Side-chain substitutions in a minibinder against a mycobacterial GDSL-like protein

The target was a GDSL-like lipase/acylhydrolase family protein from Mycobacteriaceae. Its site consisted of two beta strands, the helices flanking them and several nearby loops.

Target sequence: MAWGEMLDGSDLADTVAPGVQVVADVAAEGRAGYAVPGDHGSVFVDLTARAVKPDDVLVVFFGSRNDQGVDAGLLAEMARNAFDLARRITPAARLLVIGPPWPTADVPESVLQVRDILNATAHGAGAAFVDPIADRWFVDRPDLIGPDGVHPNDAGHAYLADKIAPIIGAQLPRRR

Starting binder, 63 residues: QVFFLKIALNFNDKARKFLRRVARAVFWKDAGIIVALRPPTDDDEDDDDEEEELEELEEFIRQ

Predicted complex (target, then binder):
Amino acid sequence: MAWGEMLDGSDLADTVAPGVQVVADVAAEGRAGYAVPGDHGSVFVDLTARAVKPDDVLVVFFGSRNDQGVDAGLLAEMARNAFDLARRITPAARLLVIGPPWPTADVPESVLQVRDILNATAHGAGAAFVDPIADRWFVDRPDLIGPDGVHPNDAGHAYLADKIAPIIGAQLPRRR
Amino acid sequence: QVFFLKIALNFNDKARKFLRRVARAVFWKDAGIIVALRPPTDDDEDDDDEEEELEELEEFIRQ
């Protein structure tokens, strides 16, 4: 029973609005990008339509190494369609776009291009943009990456959660 | 398949467990993920099986 504990770590309380209870509606699909259909044909706008409700206060878009190699204009258009749909369904919500993370400092140019397009598109749509690459997530932390050099291990997943939790908390409204 | 989950969170240990699984889905499944967050309603406040909800996300990751 960890629910409602306001003292679940002083750092978490500082970075997440204390006492905030939320419901998360999650839509996810393997290999889905903003412009690249995933394993079952969805792109981000389709996932947005499934997850977003009119009473949402924050919508988080995460992922998109899958969009590598997509024409820049198409990627920007498809990302904007997803953000505009969220805005139409829930006009009062903040939008948060987390750009592609990468497990090392040696980021492919194709991933950097996706990051740049999503950053610009998010800004144009009034969405907050978090840039794991610019923020150097995983850099100098080989202990967080598993033996294949690509996938985080369990400590790496915890690291990502520790990075994302305060970002989400800062976007949530304070309890009233 | 397209994964859909409704889960109640209080930003504490449960949120961290949820976000660990989101992170794993992004890296191991190359998932695109939308997380839409809203205030609870009366219907949502008795959603007692959050551990089952986390297991559903874990099962999605394993597919």

In the starting model, the binder's first strand paired with the target strand running from Gln21 to Gly30. Its second strand lay between that same target strand and the one from Val57 to Phe62, while its first helix rested against the target helix carrying His157. All structures and outcomes here came from computation, and none was measured in the laboratory. Each variant was built on the best design so far, called the working design, and compared with it.

1. The first variant changed Phe11 to Pro, in the loop after the binder's first strand, where the ring had rested against target Val22, Ile168 and Leu172. It ranked lower than the starting design. Proline only grazed target Gly4, so the likely cost was leaving that hydrophobic patch uncovered.

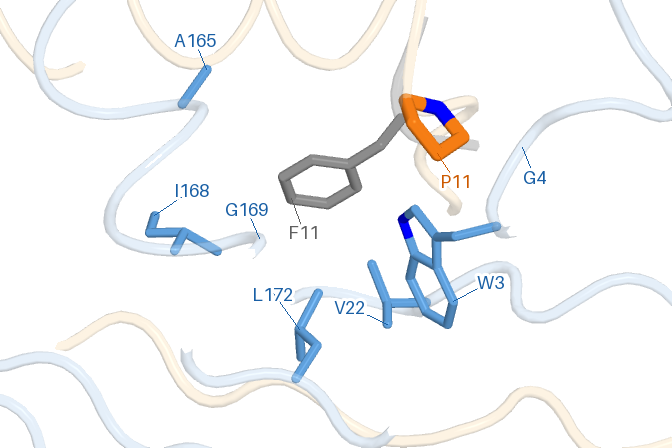
Phe11 to Pro near target Val22, Ile168 and Leu172, with the old side chain gray, the new one orange and target residues blue. Throughout, dashed lines are the polar contacts of just the one model drawn; some don't hold up in repeat predictions, and the text doesn't count them.

2. Lys6 to Ile replaced a first-strand side chain that lay against target Val23. The variant underperformed in silico. Isoleucine made only glancing contact with target Gln21, Val22 and Val23, while binder Gln1 and Phe3 lost their hydrogen bonds to target His40 and Ala28. Although isoleucine generally suits strands, here it seemed to disturb the pairing.

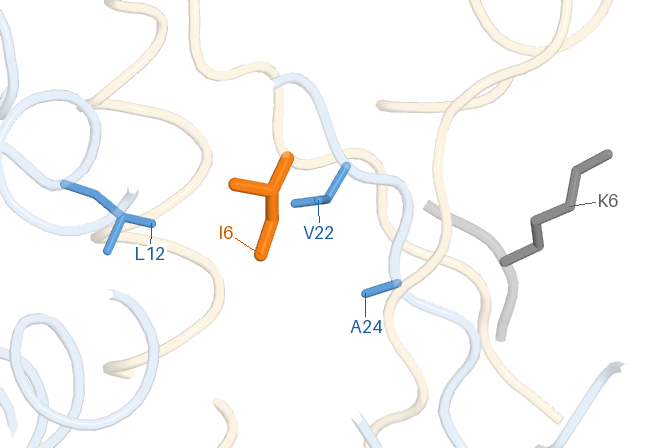
Lys6 to Ile, with the old binder laid onto the new pose, beside target Leu12, Val22 and Ala24.

3. Three strand substitutions came together: Phe4 to Glu, Gly32 to Trp and Ala36 to Phe. The phenylalanine had touched target Asp25, the glycine had made backbone bonds to target Glu29 and Ala32, and the alanine had paired with target Asp25 beside Ala51 and Val52. This variant ranked far lower, and the binder could not be placed reliably. Crowding at two small second-strand positions was plausible, but no single substitution could be blamed.

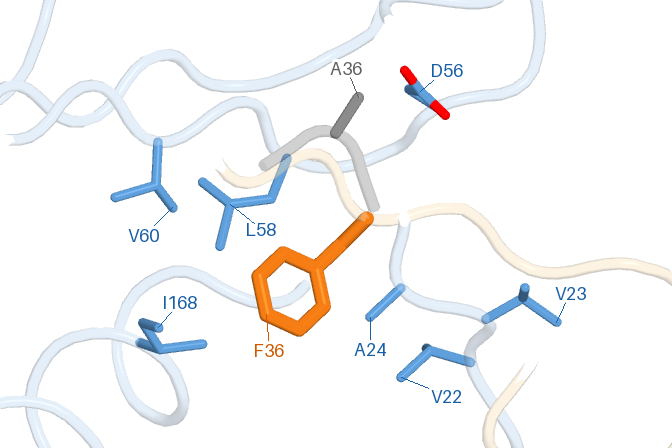
Ala36 to Phe, shown with target Val23, Ala24, Asp56 and Leu58.

4. Ile34 to Tyr altered a second-strand residue that paired with target Ala27 and nestled among target Phe44, Leu47, Thr48, Ala51 and Phe61. The substitution was expected to reduce affinity greatly. No trustworthy binding geometry emerged, though a long ring with a polar tip probably suited this largely hydrophobic pocket poorly.

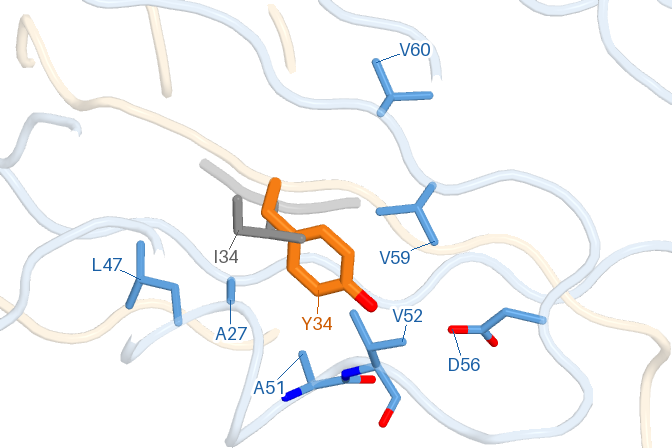
Ile34 to Tyr among target Ala27, Leu47, Ala51 and Val59.

5. The next variant combined Phe18 to Met and Trp28 to Tyr in the first helix with Phe60 to Tyr in the second. The phenylalanines had contacted target Val26 and target Ala28 and Glu29, respectively, while the tryptophan lay on target His151 and hydrogen-bonded to His157. The combination ranked lower. The tyrosine at 28 touched target His157 without that bond, the methionine found no stable partner, and the tyrosine at 60 merely brushed target Gly30. Binder Ala23 also lost its packing. These losses apparently outweighed gains elsewhere, although their shares were unknown.

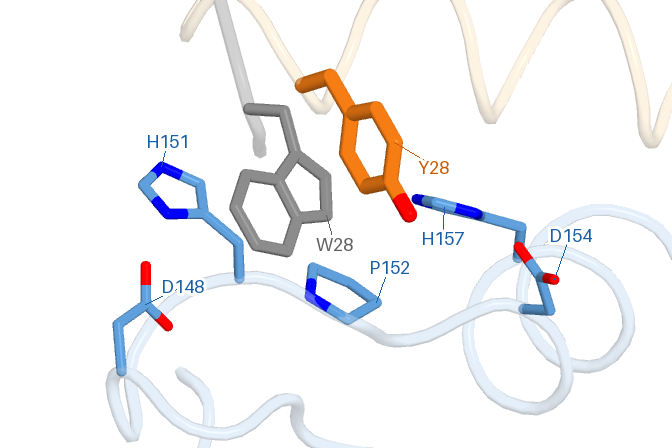
Trp28 to Tyr beside target His151, Pro152 and His157.

6. Phe3 to Leu changed a first-strand residue that both touched target Ala28 and paired with its backbone. This variant outperformed the starting design in silico and became the working design. Leucine kept both interactions, while binder Val2 gained contact with target His40 and binder Phe4 left target Asp25. A smaller side chain may have let the strand settle, but the contacts offered no clear explanation.

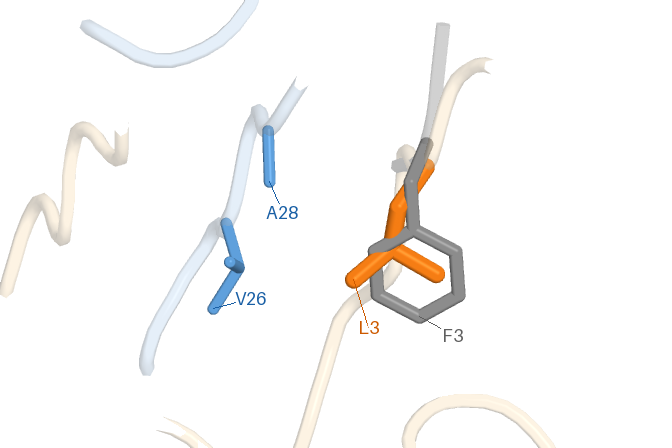
Phe3 to Leu next to target Val26 and Ala28.

7. Gln1 to Met, at the amino terminus, came with Ile34 to Val and Leu37 to Phe in the second strand. The glutamine's backbone had bonded to target His40, the isoleucine filled the pocket by target Phe44, and the leucine touched target Ala24, Leu58 and Leu172. Together they were expected to reduce affinity. Methionine paired with target Gly30, valine kept the pocket contacts, and phenylalanine additionally reached target Val22, Val60 and Ile168. The larger ring may have strained the fit, but the contacts did not reveal the cause.

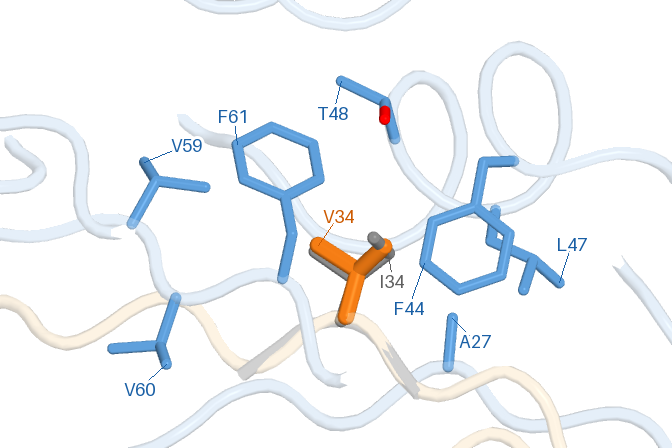
Ile34 to Val among target Phe44, Leu47, Thr48 and Phe61.

8. Ile7 to Thr and Ala8 to Pro in the first strand accompanied Ala23 to Leu in the first helix. The original residues had, respectively, paired with target Ala24, skimmed target Val22 and Val23, and leaned on target Leu160. The variant underperformed in silico. Both strand positions kept their contacts, and leucine added target Phe62, Ala161 and Ile164, but binder Trp28 lost its hydrogen bond to target His157. Leucine may have displaced the helix, or proline, which lacks an amide hydrogen, may have weakened the strand.

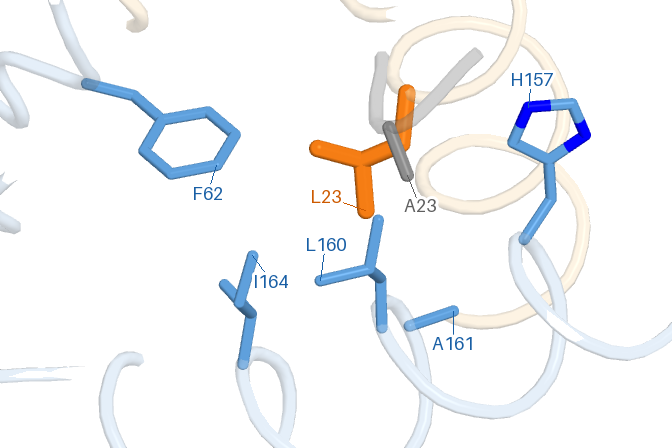
Ala23 to Leu facing target Phe62, Leu160, Ala161 and Ile164.

9. Asp30 to Gly affected the loop before the second strand, where aspartate touched target Arg31, hydrogen-bonded to Ser64 and formed a salt bridge with Arg65. The ranking hardly moved, and aspartate was retained. Glycine preserved the backbone bonds to target Arg31 and Asn66, and binder Phe27 now touched target Arg65. The backbone may have mattered more here than the charge.

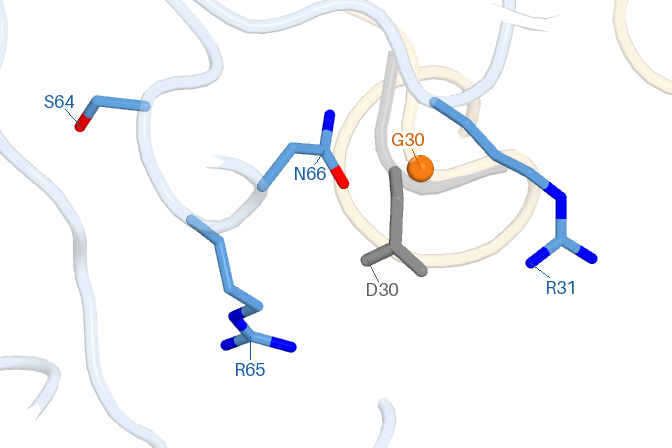
Asp30 to Gly with target Arg31, Ser64, Arg65 and Asn66.

10. In the binder's first helix, Val22 to Leu lengthened a side chain that touched target Phe62. Predicted affinity was essentially unchanged, and the working design stood. Leucine had no persistent target contact, suggesting that the valine's contact contributed little.

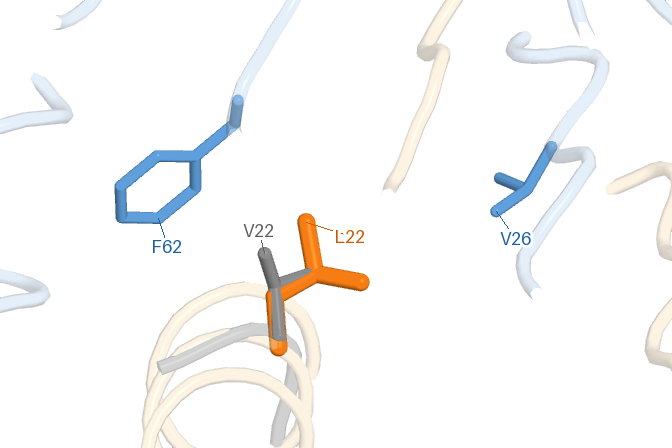
Binder Val22 to Leu near target Val26 and Phe62.

11. Arg16 to Phe replaced a first-helix residue that formed a salt bridge with target Asp162 and lay against Ala165. The variant ranked lower. The ring settled against target Ala158, Ala161 and Asp162, but could not pair with the aspartate's charge. The new packing apparently did not repay the lost salt bridge.

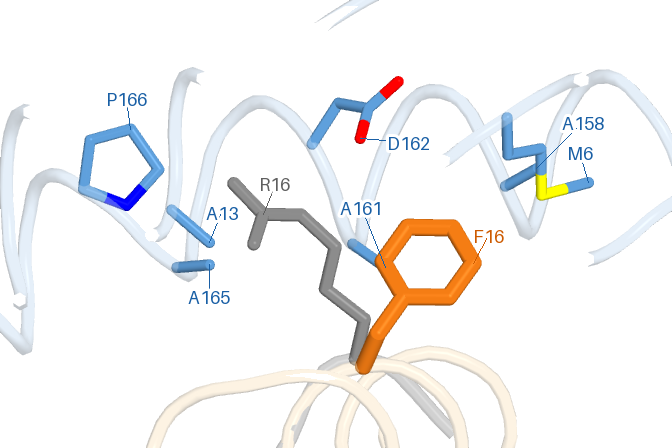
Arg16 to Phe beside target Ala158, Ala161, Asp162 and Ala165.

12. Ala36 to Glu changed the second-strand residue that paired with target Asp25 and touched Ala51 and Val52. In silico, it underperformed by a wide margin. The backbone bond survived, but the new carboxylate sat close to target Asp25 and Asp56. Repulsion in a confined space was the likely reason, and limited room would also fit the earlier variant with phenylalanine here.

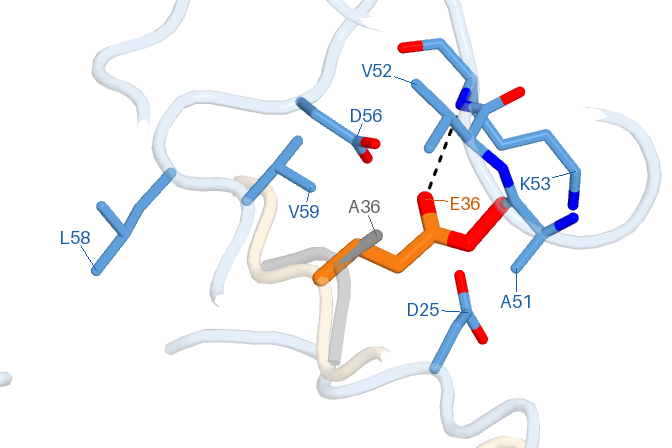
Ala36 to Glu among target Asp25, Ala51, Val52 and Asp56.

13. Asp44 to Glu extended a residue that touched target Val23 from the loop after the second strand. The two designs ranked about equally, so aspartate stayed. Glutamate made the same contact, and the extra methylene seemed unimportant.

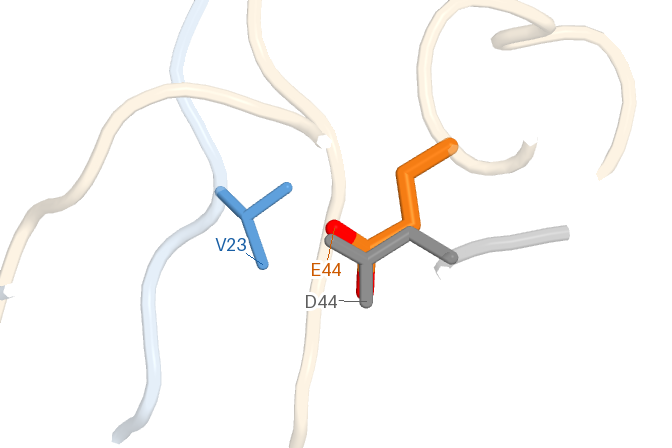
Asp44 to Glu next to target Val23.

14. Gln1 to Glu placed an acid at the binder's first residue, whose backbone had bonded to target His40. It was expected to leave affinity much the same and was not adopted. The backbone now bonded to target Gly30, as it had with methionine, suggesting an adaptable terminus.

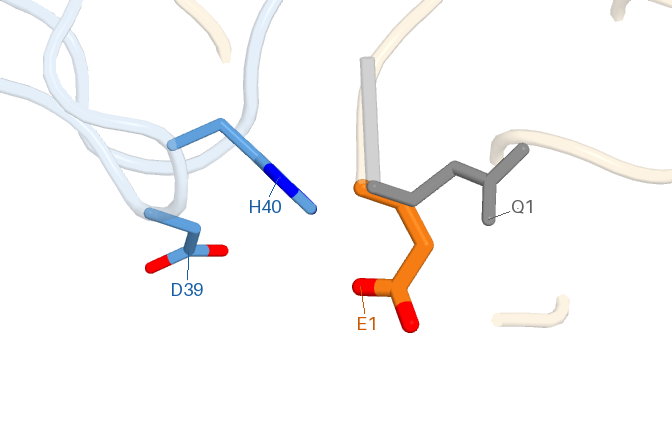
Gln1 to Glu near target Asp39 and His40.

15. Gln1 to Met returned alongside Leu5 to Val in the first strand and Asn12 to Glu in the following loop. The glutamine had bonded to target His40, the leucine had paired with and touched target Val26, and the asparagine had grazed target Asp14, Ala17 and Gly19. The variant performed on a par with the working design in silico and was set aside. Methionine bonded to target Gly30, valine kept the leucine's contacts, and glutamate skimmed target Gly19. Preserved strand pairing may have explained the tie, though opposing effects could have cancelled.

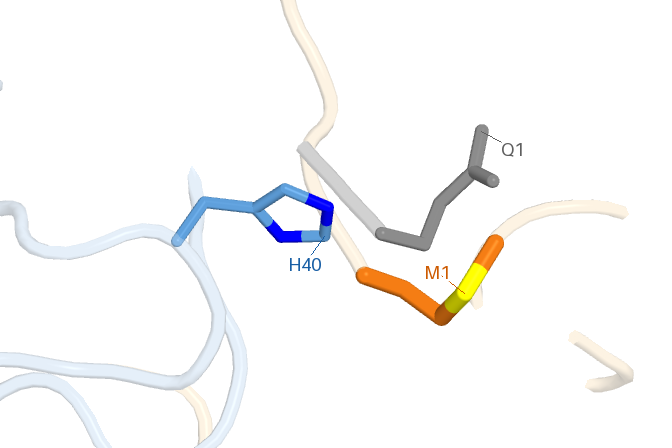
Gln1 to Met beside target His40.

16. Phe4 to Glu and Ile34 to Val in the strands were combined with Glu53 to Ala in the second helix. The phenylalanine had by now been resting on target Arg50, the isoleucine occupied its hydrophobic pocket, and binder Glu53 had no lasting target contact. This variant ranked higher, and all three substitutions entered the working design. The new Glu4 added a salt bridge to target Arg50, valine kept the pocket contacts, and alanine remained without a partner. The charge pair was an appealing explanation, but no variant isolated it.

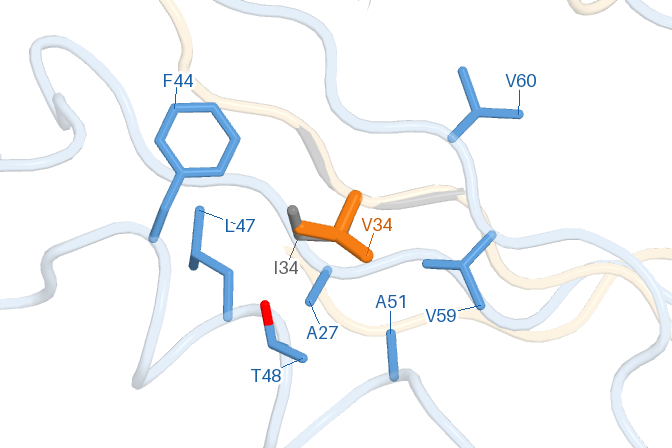
Ile34 to Val with target Phe44, Leu47, Thr48 and Ala51.

17. Glu4 to Asp then shortened the binder side chain paired with target Arg50. The ranking was about level, and glutamate remained. Aspartate kept both the packing and the salt bridge, so either acid appeared able to reach the arginine.

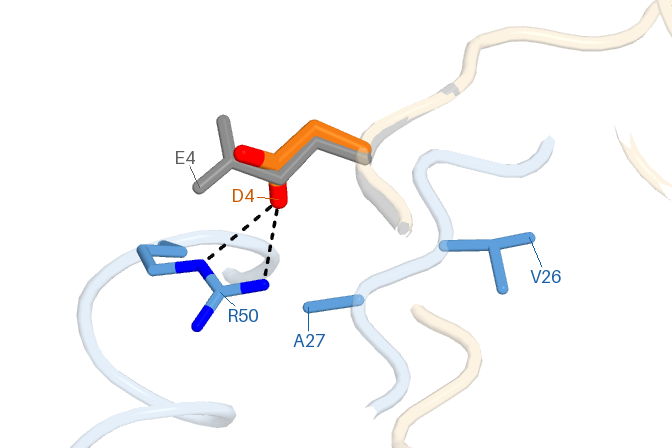
Glu4 to Asp near target Val26, Ala27 and Arg50.

18. Asn12 to Glu was now tried alone, at a loop position that had no consistent target contact in the working design. It was expected to enhance affinity and was carried forward. Glutamate only brushed target Gly19, so direct contacts did not explain the gain. Since the same substitution had been part of a neutral variant earlier, its benefit may have depended on the surrounding sequence.

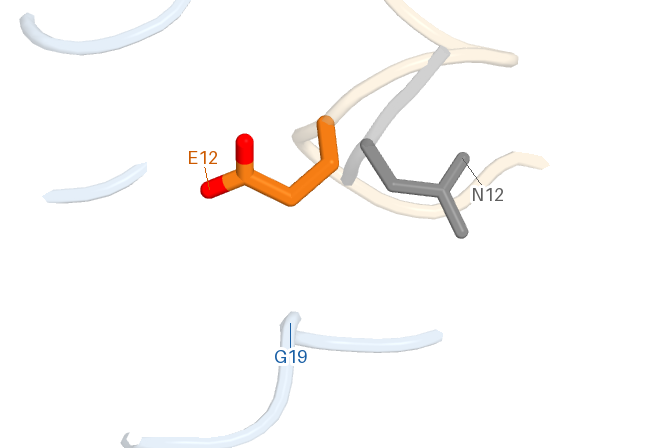
Asn12 to Glu beside target Gly19.

19. Arg24 to Leu replaced a first-helix residue lying against target His157. The variant ranked far lower. Leucine still touched the histidine, but binder Ala23 no longer did, and binder Asn10 and Arg16 lost contact with target Gly19 and Ala165, respectively. A shifted helix or the missing positive charge may have contributed, although these modest changes did not account for so large a drop.

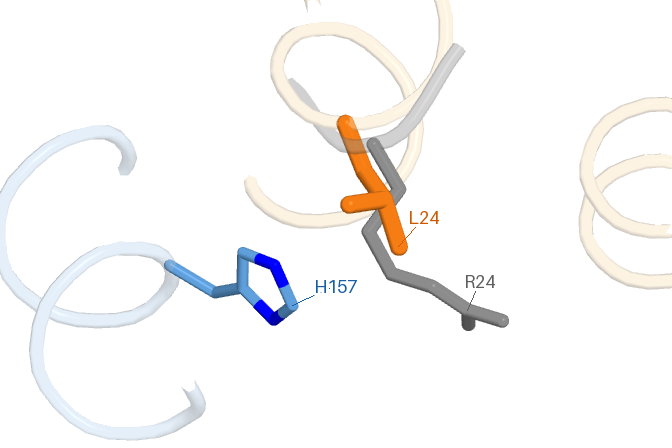
Arg24 to Leu against target His157.

The best design overall was variant 18, which ranked far higher than the start and had a confidently predicted interface. It carried Phe3 to Leu, Phe4 to Glu, Asn12 to Glu, Ile34 to Val and Glu53 to Ala.

Final binder: QVLELKIALNFEDKARKFLRRVARAVFWKDAGIVVALRPPTDDDEDDDDEEEALEELEEFIRQ

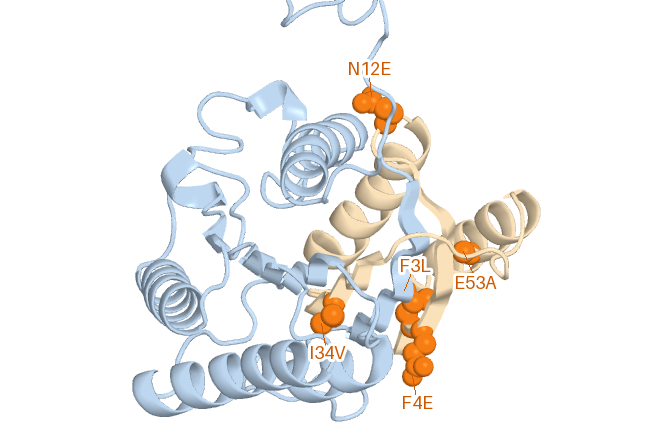
The whole final complex, with the target pale blue, the binder pale orange and the side chains that differ from the start as orange spheres.

Taken together, the predictions favored a binder whose two strands paired with the target's backbone and whose side chains matched the available room. On the binder, that meant leucine at 3, a compact branched residue such as valine or isoleucine at 34, and a small alanine at 36. They also favored phenylalanine at 11 over the patch of target Val22, Ile168 and Leu172, arginine at 16 opposite target Asp162, and arginine at 24 beside target His157. An acid at 4 facing target Arg50, tryptophan at 28 and glycine at 32 were supported only by combined substitutions, while glutamate at 12 helped for no evident structural reason. Binder positions 1, 22, 30 and 44 tolerated the single substitutions tried.

The predictions disfavored proline at 11, isoleucine at 6 and hydrophobic replacements for the arginines at 16 and 24. Along with leucine at 24, the single substitutions most to be avoided were tyrosine in the pocket at 34 and glutamate at 36, beside target Asp25 and Asp56. Variants with larger side chains often touched more of the target yet ranked lower, so fit and charge appeared to be better guides to predicted affinity than added contact.